User: The target is a metallopeptidase family protein from Bacillota, possibly just one domain, and the binder is a 63-residue minibinder.

Target sequence: MTFDAFADAADQLAEQIPPELLEGLNGGIQVSREERRNPGDPPDVRILGEYVTDPYLGAQILLYHGSFRRLFATEPEEVWLEELATTLRHELRHHMENRAGLEDLDREDVEELRRLWEEWVEASGGEA

Starting binder: RKRSRAVVVVDPDGGRRYRWDDDDEELDREFDALLAFFDRAAEAGDISREELVRIFLLFFRLR

This is the structural model for those sequences.
């Protein structure tokens, strides 16, 4: 998958995310040509995406085309899209965790919402 | 400054595994399930989109 096709796919996947979940992601979802790895990692390991927060620059998600190319160059487009979607959702989870740490909820609100969530999951037949 | 990374490990037999810097495969699976239900729950009309977001944030706050 070319960089331009990768960027288009990332944009399409981002459009499927409920916009309320992207609140506070002021740096958006960015694609990079970079191939990323930690120096101590095995040779076949790459960083596919990153969630970055900065007190002054804000929060953003980075998706590394160079790392995808390194790991998935010979794979069909379907595999690239599946891995890209999985990576984006993982980084979105980190954004939600960061927002949850900033949420101004008292203990009573937290317990009531927890009960509501449990009722919702049970009523939905545990489709999780 | 906080950073999180997705890492893919390729097994010797060609299988693929994800390894995350702050790995919690259970939490990722639960979050994927929450995302799958978001639009359906909002369309059902029992819970507003704002309430769904607060439930998502609550889920992460309690972990």
């Amino acid at each position: 998958m070319t960089f331009d096709a990768f960027a288009d796919a990332a944009d399409q996947l981002a459009e499927q995310i409920p916009p309320e979940l992207l609140e506070g992601l002021n740096g958006g979802i960015q694609v990079s040509r970079e191939e990323r790895r930690n120096p101590g990692d095995p040779p076949d390991v790459r960083i596919l995406g990153e969630y970055v927060t900065d007190p002054y620059l804000g929060a953003q998600i980075l998706l590394y085309h160079g790392s995808f190319r390194r790991l998935f160059a010979t794979e069909p487009e379907e595999v690239w899209l599946e891995e890209l979607a999985t990576t984006l959702r993982h980084e979105l989870r980190h954004h939600m965790e960061n927002r949850a740490g900033l949420e101004d909820l008292d203990r009573e609100d937290v317990e009531e919402l927890r009960r509501l969530w449990e009722e919702w999951v049970e009523a939905s037949g545990g489709e999780a | 400054r906080k950073r999180s990374r997705a890492v893919v490990v390729v097994d010797p037999d060609g299988g693929r595994r994800y390894r995350w810097d702050d790995d919690d495969e259970e939490l990722d699976r639960e979050f994927d399930a929450l995302l799958a239900f978001f639009d359906r729950a909002a369309e059902a009309g029992d819970i507003s989109r704002e309430e769904l977001v607060r439930i998502f944030l609550l889920f992460f706050r309690l972990r």

What is the site like?

Reply: The binder's first strand pairs with the target's strand around L48 and G49. Its two helices lie against target helices bearing nonpolar L21, L92, M96 and W117, and charged E20, R89 and R93. All structures and changes in binding here are computed, not measured.

User: What does D24L+F60R+R61Y do to the binder?

Reply: It is predicted to weaken binding, so the start remains the working design. Binder F60 originally rests against target R93, M96 and E97, and binder R61 hydrogen-bonds to the target's E103 backbone. The mutant has no reliable pose, so its contacts are unknown.

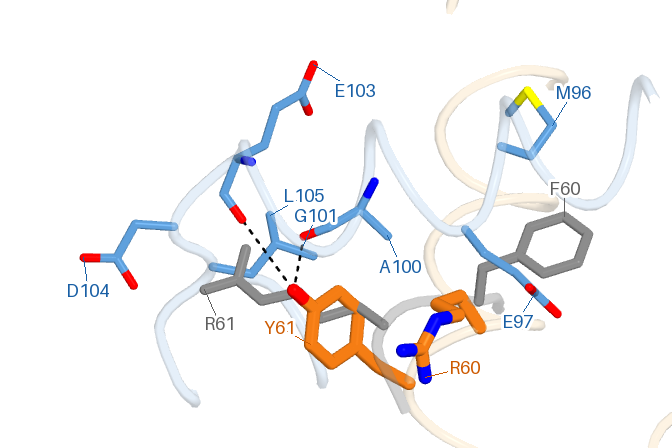
R61Y and F60R near target M96, E97 and E103, with old side chains gray, new ones orange and target residues blue. Only one of the repeated predictions is pictured each time, with dashes for its possible hydrogen bonds; the text counts only contacts that most of the models share.

User: And A6V+F59W?

Reply: Predicted binding is stronger, and this becomes the working design. The contacts don't explain why: binder V6 loses alanine's backbone hydrogen bonds to target L48, G49 and E91, and binder W59 finds no lasting partner.

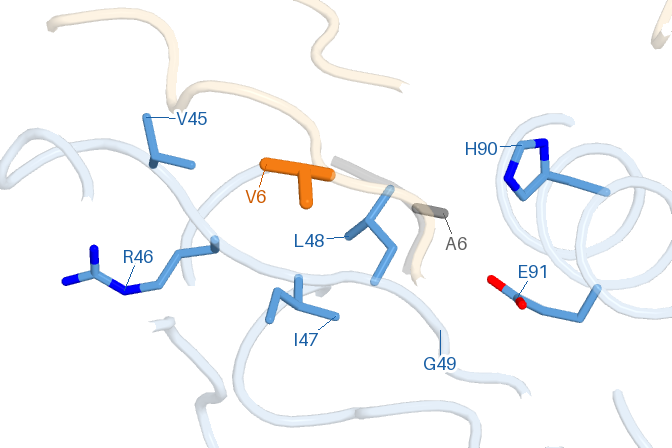
A6V beside target R46, I47, L48 and G49.

User: What about R3T+W20Y?

Reply: Predicted binding is essentially unchanged, so neither change is kept. Binder T3 settles against target I47 and E50, and binder Y20 hydrogen-bonds to target T87, where the old residues made little contact. Extra contacts need not bring a gain.

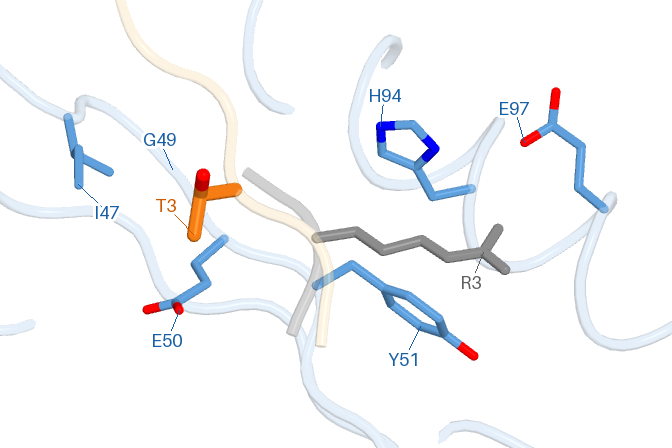
R3T near target I47, E50 and Y51.

User: How does V8P+R40E+F60A fare?

Reply: It is a better predicted binder and becomes the working design. Binder P8 meets target D44, which valine only grazed, while position 40 still has no stable partner. In the second helix, A60 keeps only target E97, and neighboring binder W59 now reaches target R93. Removing the phenyl ring may make room, though no change is tested alone.

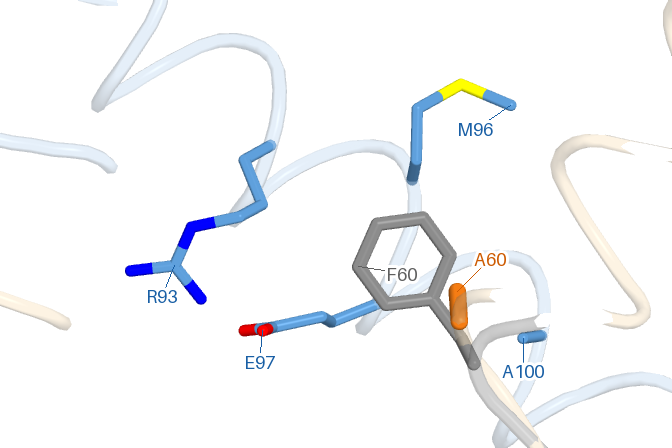
F60A facing target R93, M96 and E97.

User: What happens with L27E+A60V?

Reply: Predicted binding weakens, and the working design stands. Binder E27 adds a salt bridge to leucine's contact with target R93, but sits near the like charge of target E97. Binder V60 adds contact with target M96. Repulsion or crowding could outweigh those gains.

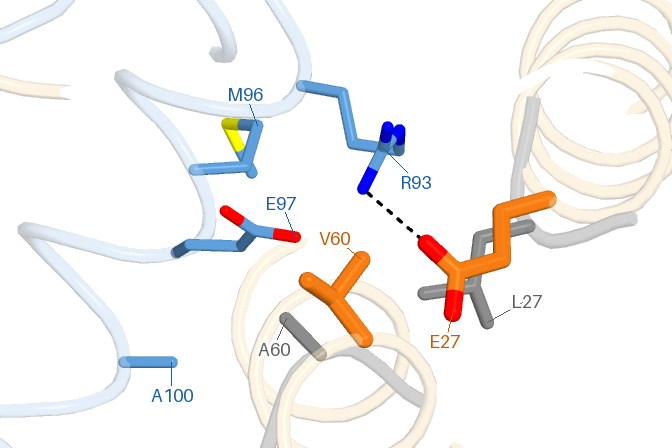
A60V and L27E near target R93, M96 and E97.

User: And R3Q+Y18F+F56V+L62E?

Reply: These are predicted to strengthen binding, and all carry forward. Binder Q3 trades arginine's salt bridge with target E50 for a hydrogen bond and sheds its like-charge encounter with target R36. Binder E62 pairs with target R114, where leucine had no regular contact. Binder F18 retains target L71 and F72, and binder V56 retains target L21 and M96. Better charge matching may contribute.

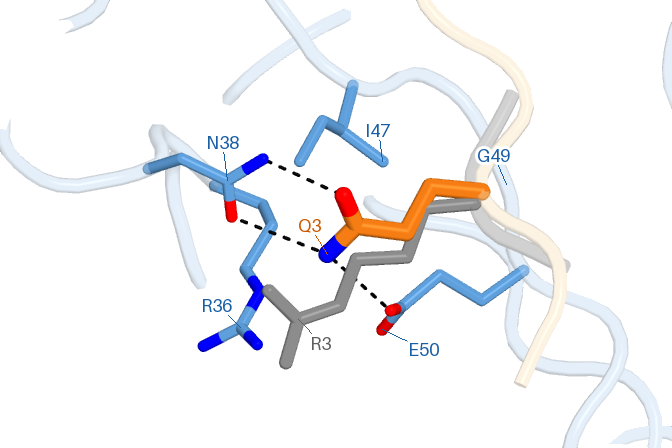
R3Q among target R36, N38, I47 and E50.

User: What does R1G+F31L+F38M give?

Reply: A much poorer predicted binder, which is set aside. In the working design, R1 pairs with target E50, while the first helix sets F31 against target R89, L92, R93 and M96, and F38 against target P18 and L21. Losing those rings may matter, but the mutant's placement is too uncertain to say.

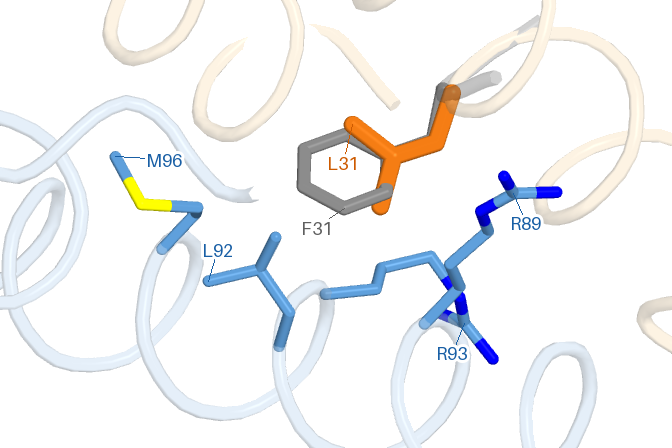
F31L by target R89, L92, R93 and M96.

User: How about V7R+F31V+V56F?

Reply: Predicted binding is far weaker, so these are dropped. Binder V31 no longer reaches target L92 and M96, suggesting that valine underfills this nonpolar patch. Binder F56 adds bulk against the same target L21 and M96, and binder R7 leans more fully on target V45.

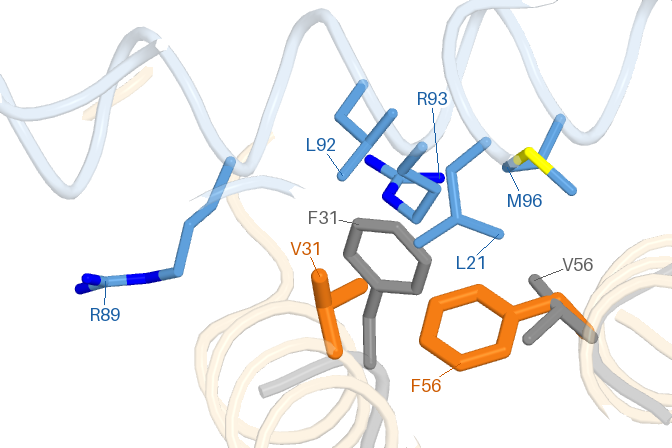
F31V and V56F near target L21, L92 and M96.

User: And P8A+L27H+F38V+R61E?

Reply: The set is predicted to weaken binding and is not kept. Unlike proline, binder A8 can donate a backbone hydrogen bond, and it pairs with target R46. However, binder V38 loses target P18 and L21, and binder E61 only brushes target L105, which arginine lay against. Binder H27 keeps target R93. The lost packing may outweigh the new bond.

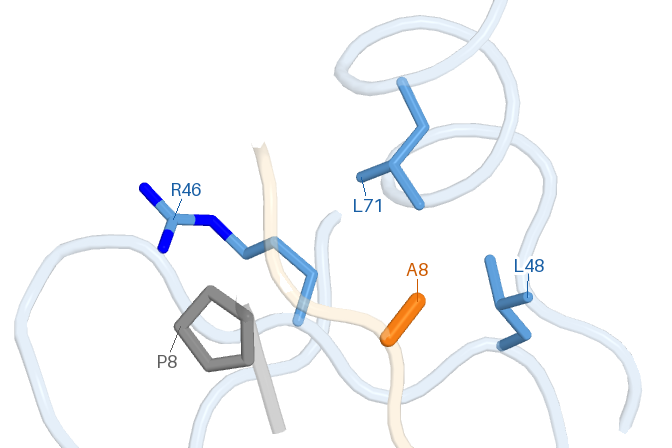
P8A near target R46, L48 and L71, with the old binder laid onto the new pose.

User: What is the effect of A36F+R49D?

Reply: This mutant is a poorer predicted binder, leaving the working design as it is. Binder R49 forms a salt bridge with target E20, and aspartate puts a like charge there instead, a plausible cost. Binder F36 loses alanine's faint contact with target W120.

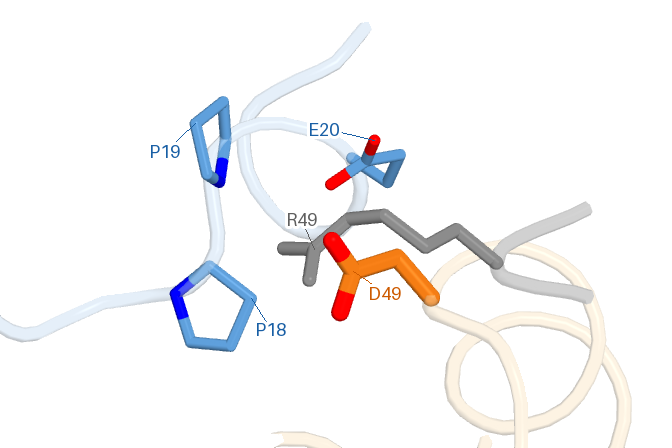
R49D beside target P18, P19 and E20.

User: What about F18Y+D32P+E40N+R63L?

Reply: Predicted binding is weaker, and none carries forward. Binder P32 loses aspartate's salt bridge to target R89 and may distort its helix. Binder N40 loses the hydrogen bond that E40 by now makes to target W120. Binder Y18 keeps target F72 but not L71, and position 63 stays uninvolved.

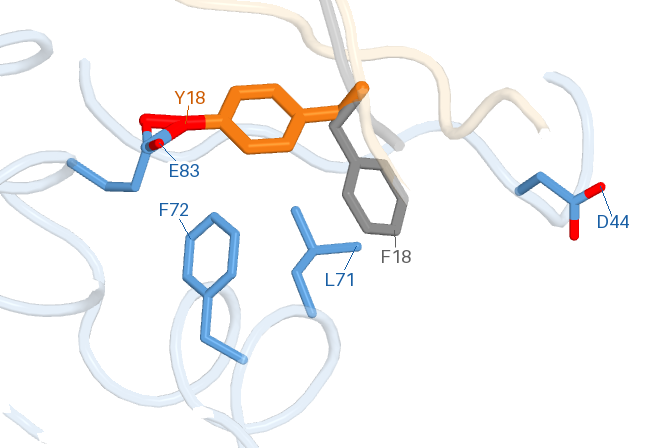
F18Y near target L71, F72 and E83.

User: And R16K+L35Q+V56L+L57F?

Reply: They are predicted to weaken binding sharply and are discarded. Binder Q35 hydrogen-bonds to target R89 but exchanges leucine's contact with target L92 for P18 and L21, perhaps a poor setting for an amide. Binder L56 keeps valine's partners, binder F57 loses target L105, and position 16 engages nothing consistently.

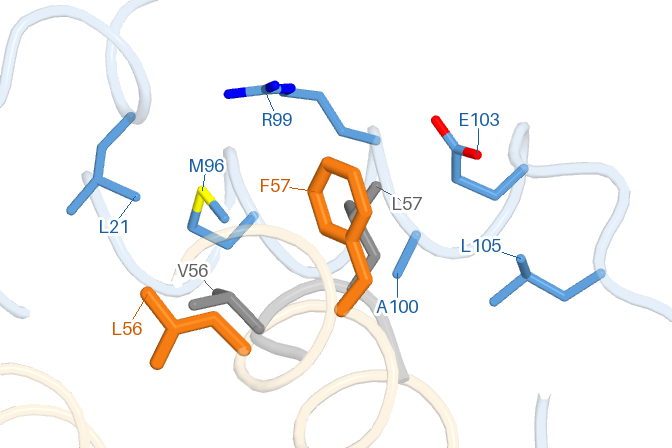
L57F and V56L near target L21, M96, A100 and L105.

User: How does E30F+E62D do?

Reply: It is a far poorer predicted binder, so the working design stays. Binder E30 has no steady partner, whereas binder E62 pairs with target R114. The shorter aspartate might not reach, but without a trustworthy pose that is a guess.

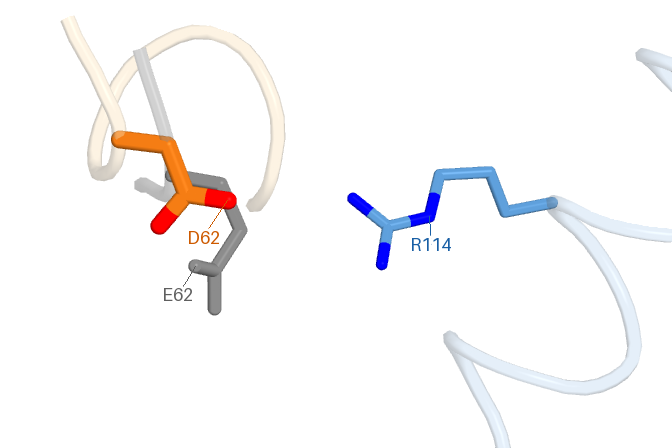
E62D near target R114.

User: What comes of W20Y+D21V?

Reply: Predicted binding is much stronger, making this the working design. On the second strand, Y20 keeps target H90 but gives up tryptophan's contacts with target T86 and T87. Binder V21 just grazes target V45, where aspartate made no regular contact, and binder R16 gains hydrogen bonds to target L71 and E75. Valine may steady the strand. W20Y brought no gain alongside R3T, which hints at D21V, though the background differs.

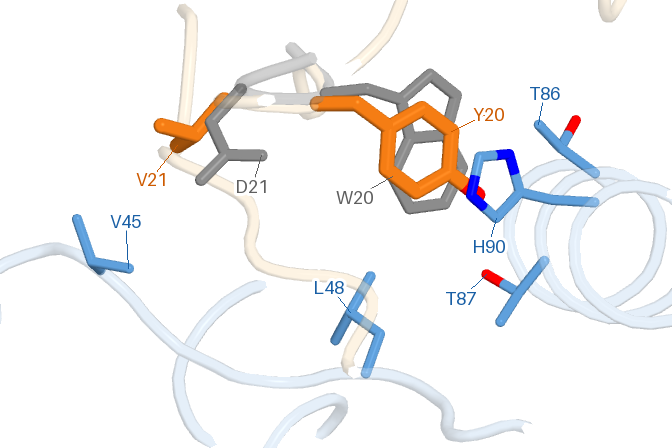
W20Y and D21V near target V45, T86, T87 and H90.

User: And D28T+A33V?

Reply: Predicted binding falls steeply, and both are left behind. Binder D28 hydrogen-bonds to target H90 and forms a salt bridge with target R93. Neutral threonine loses both, a likely cost. Binder V33 loses alanine's glancing contacts with target W117 and W120.

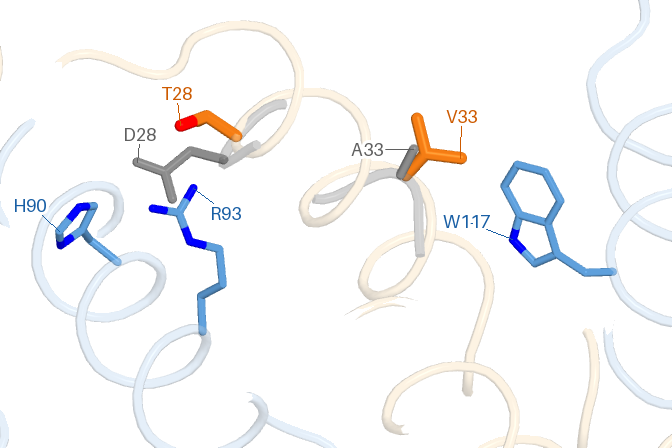
D28T and A33V near target H90, R93 and W117.

User: What about S4N+D28L+F31W?

Reply: The result is a poorer predicted binder and is not kept. Binder L28 also forfeits aspartate's polar bonds. Binder N4 preserves strand pairing but loses serine's hydrogen bonds to target H90 and E91. Binder W31 keeps phenylalanine's partners and adds a hydrogen bond to the target's R89 backbone, apparently too little to compensate.

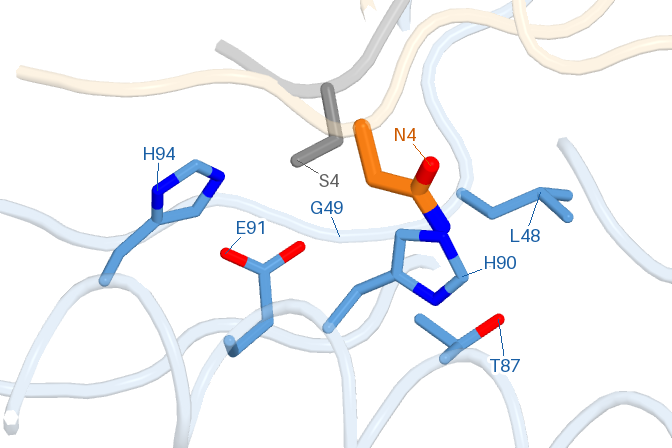
S4N among target L48, G49, H90 and E91.

User: How does F18E+L27M+R49L+I55W turn out?

Reply: It is predicted to weaken binding greatly, so it is dropped. Binder F18 lies among target L48, F72, E83 and T86. Glutamate keeps only E83, which probably repels it. Binder L49 loses the salt bridge to target E20, binder M27 retains target R93, and binder W55 adds target W117.

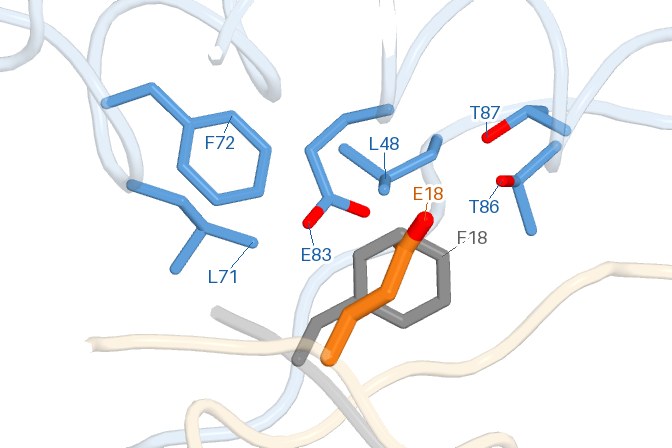
F18E near target L48, F72, E83 and T86.

User: And R17M+F18H+L58I?

Reply: Predicted binding is much weaker, and the working design holds. Binder M17 loses arginine's salt bridges to target E82 and E83. Binder H18 hydrogen-bonds to target E83 but may be too polar for neighboring L48 and F72. Binder I58 swaps target R114 for L113.

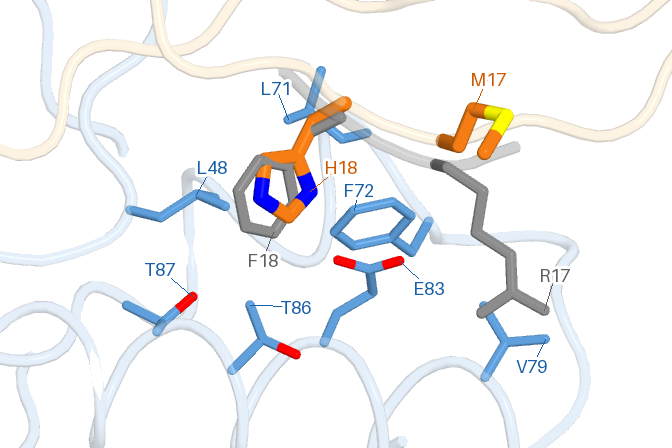
F18H and R17M near target L48, F72, V79 and E83.

User: Which design is best overall?

Reply: The one reached with W20Y+D21V, which also carries A6V+F59W, V8P+R40E+F60A and R3Q+Y18F+F56V+L62E. Its predicted binding is far stronger than the start's, and its interface is confidently modelled.

Final binder: RKQSRVVPVVDPDGGRRFRYVDDDEELDREFDALLAFFDEAAEAGDISREELVRIVLLWARER

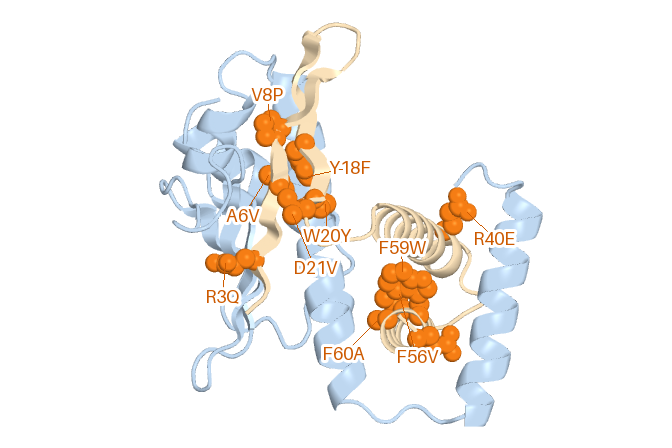
The final complex, with the target pale blue, the binder pale orange and side chains that differ from the start as orange spheres.

User: What does this target want from a binder?

Reply: Since the changes come in groups, each position's role is an inference. The predictions favor a binder strand paired along target R46 to Y51, with serine at binder position 4 bonding to target H90 and E91. They favor nonpolar cover: binder F18 on target L48 and F72, binder F31 and L35 on target L92, and binder F38 on target P18 and L21. Near target M96, they favor compact binder V56 and A60. Binder Y20 against target H90 does well alongside V21.

They also favor opposite charges: binder D28 with target R93, D32 with target R89, E62 with target R114, R49 with target E20, and R17 with target E82 and E83. They disfavor breaking those pairs, placing acids near target E20, E83 or E97, shrinking binder positions 31 and 38, enlarging 56 and 60, or making 18 polar.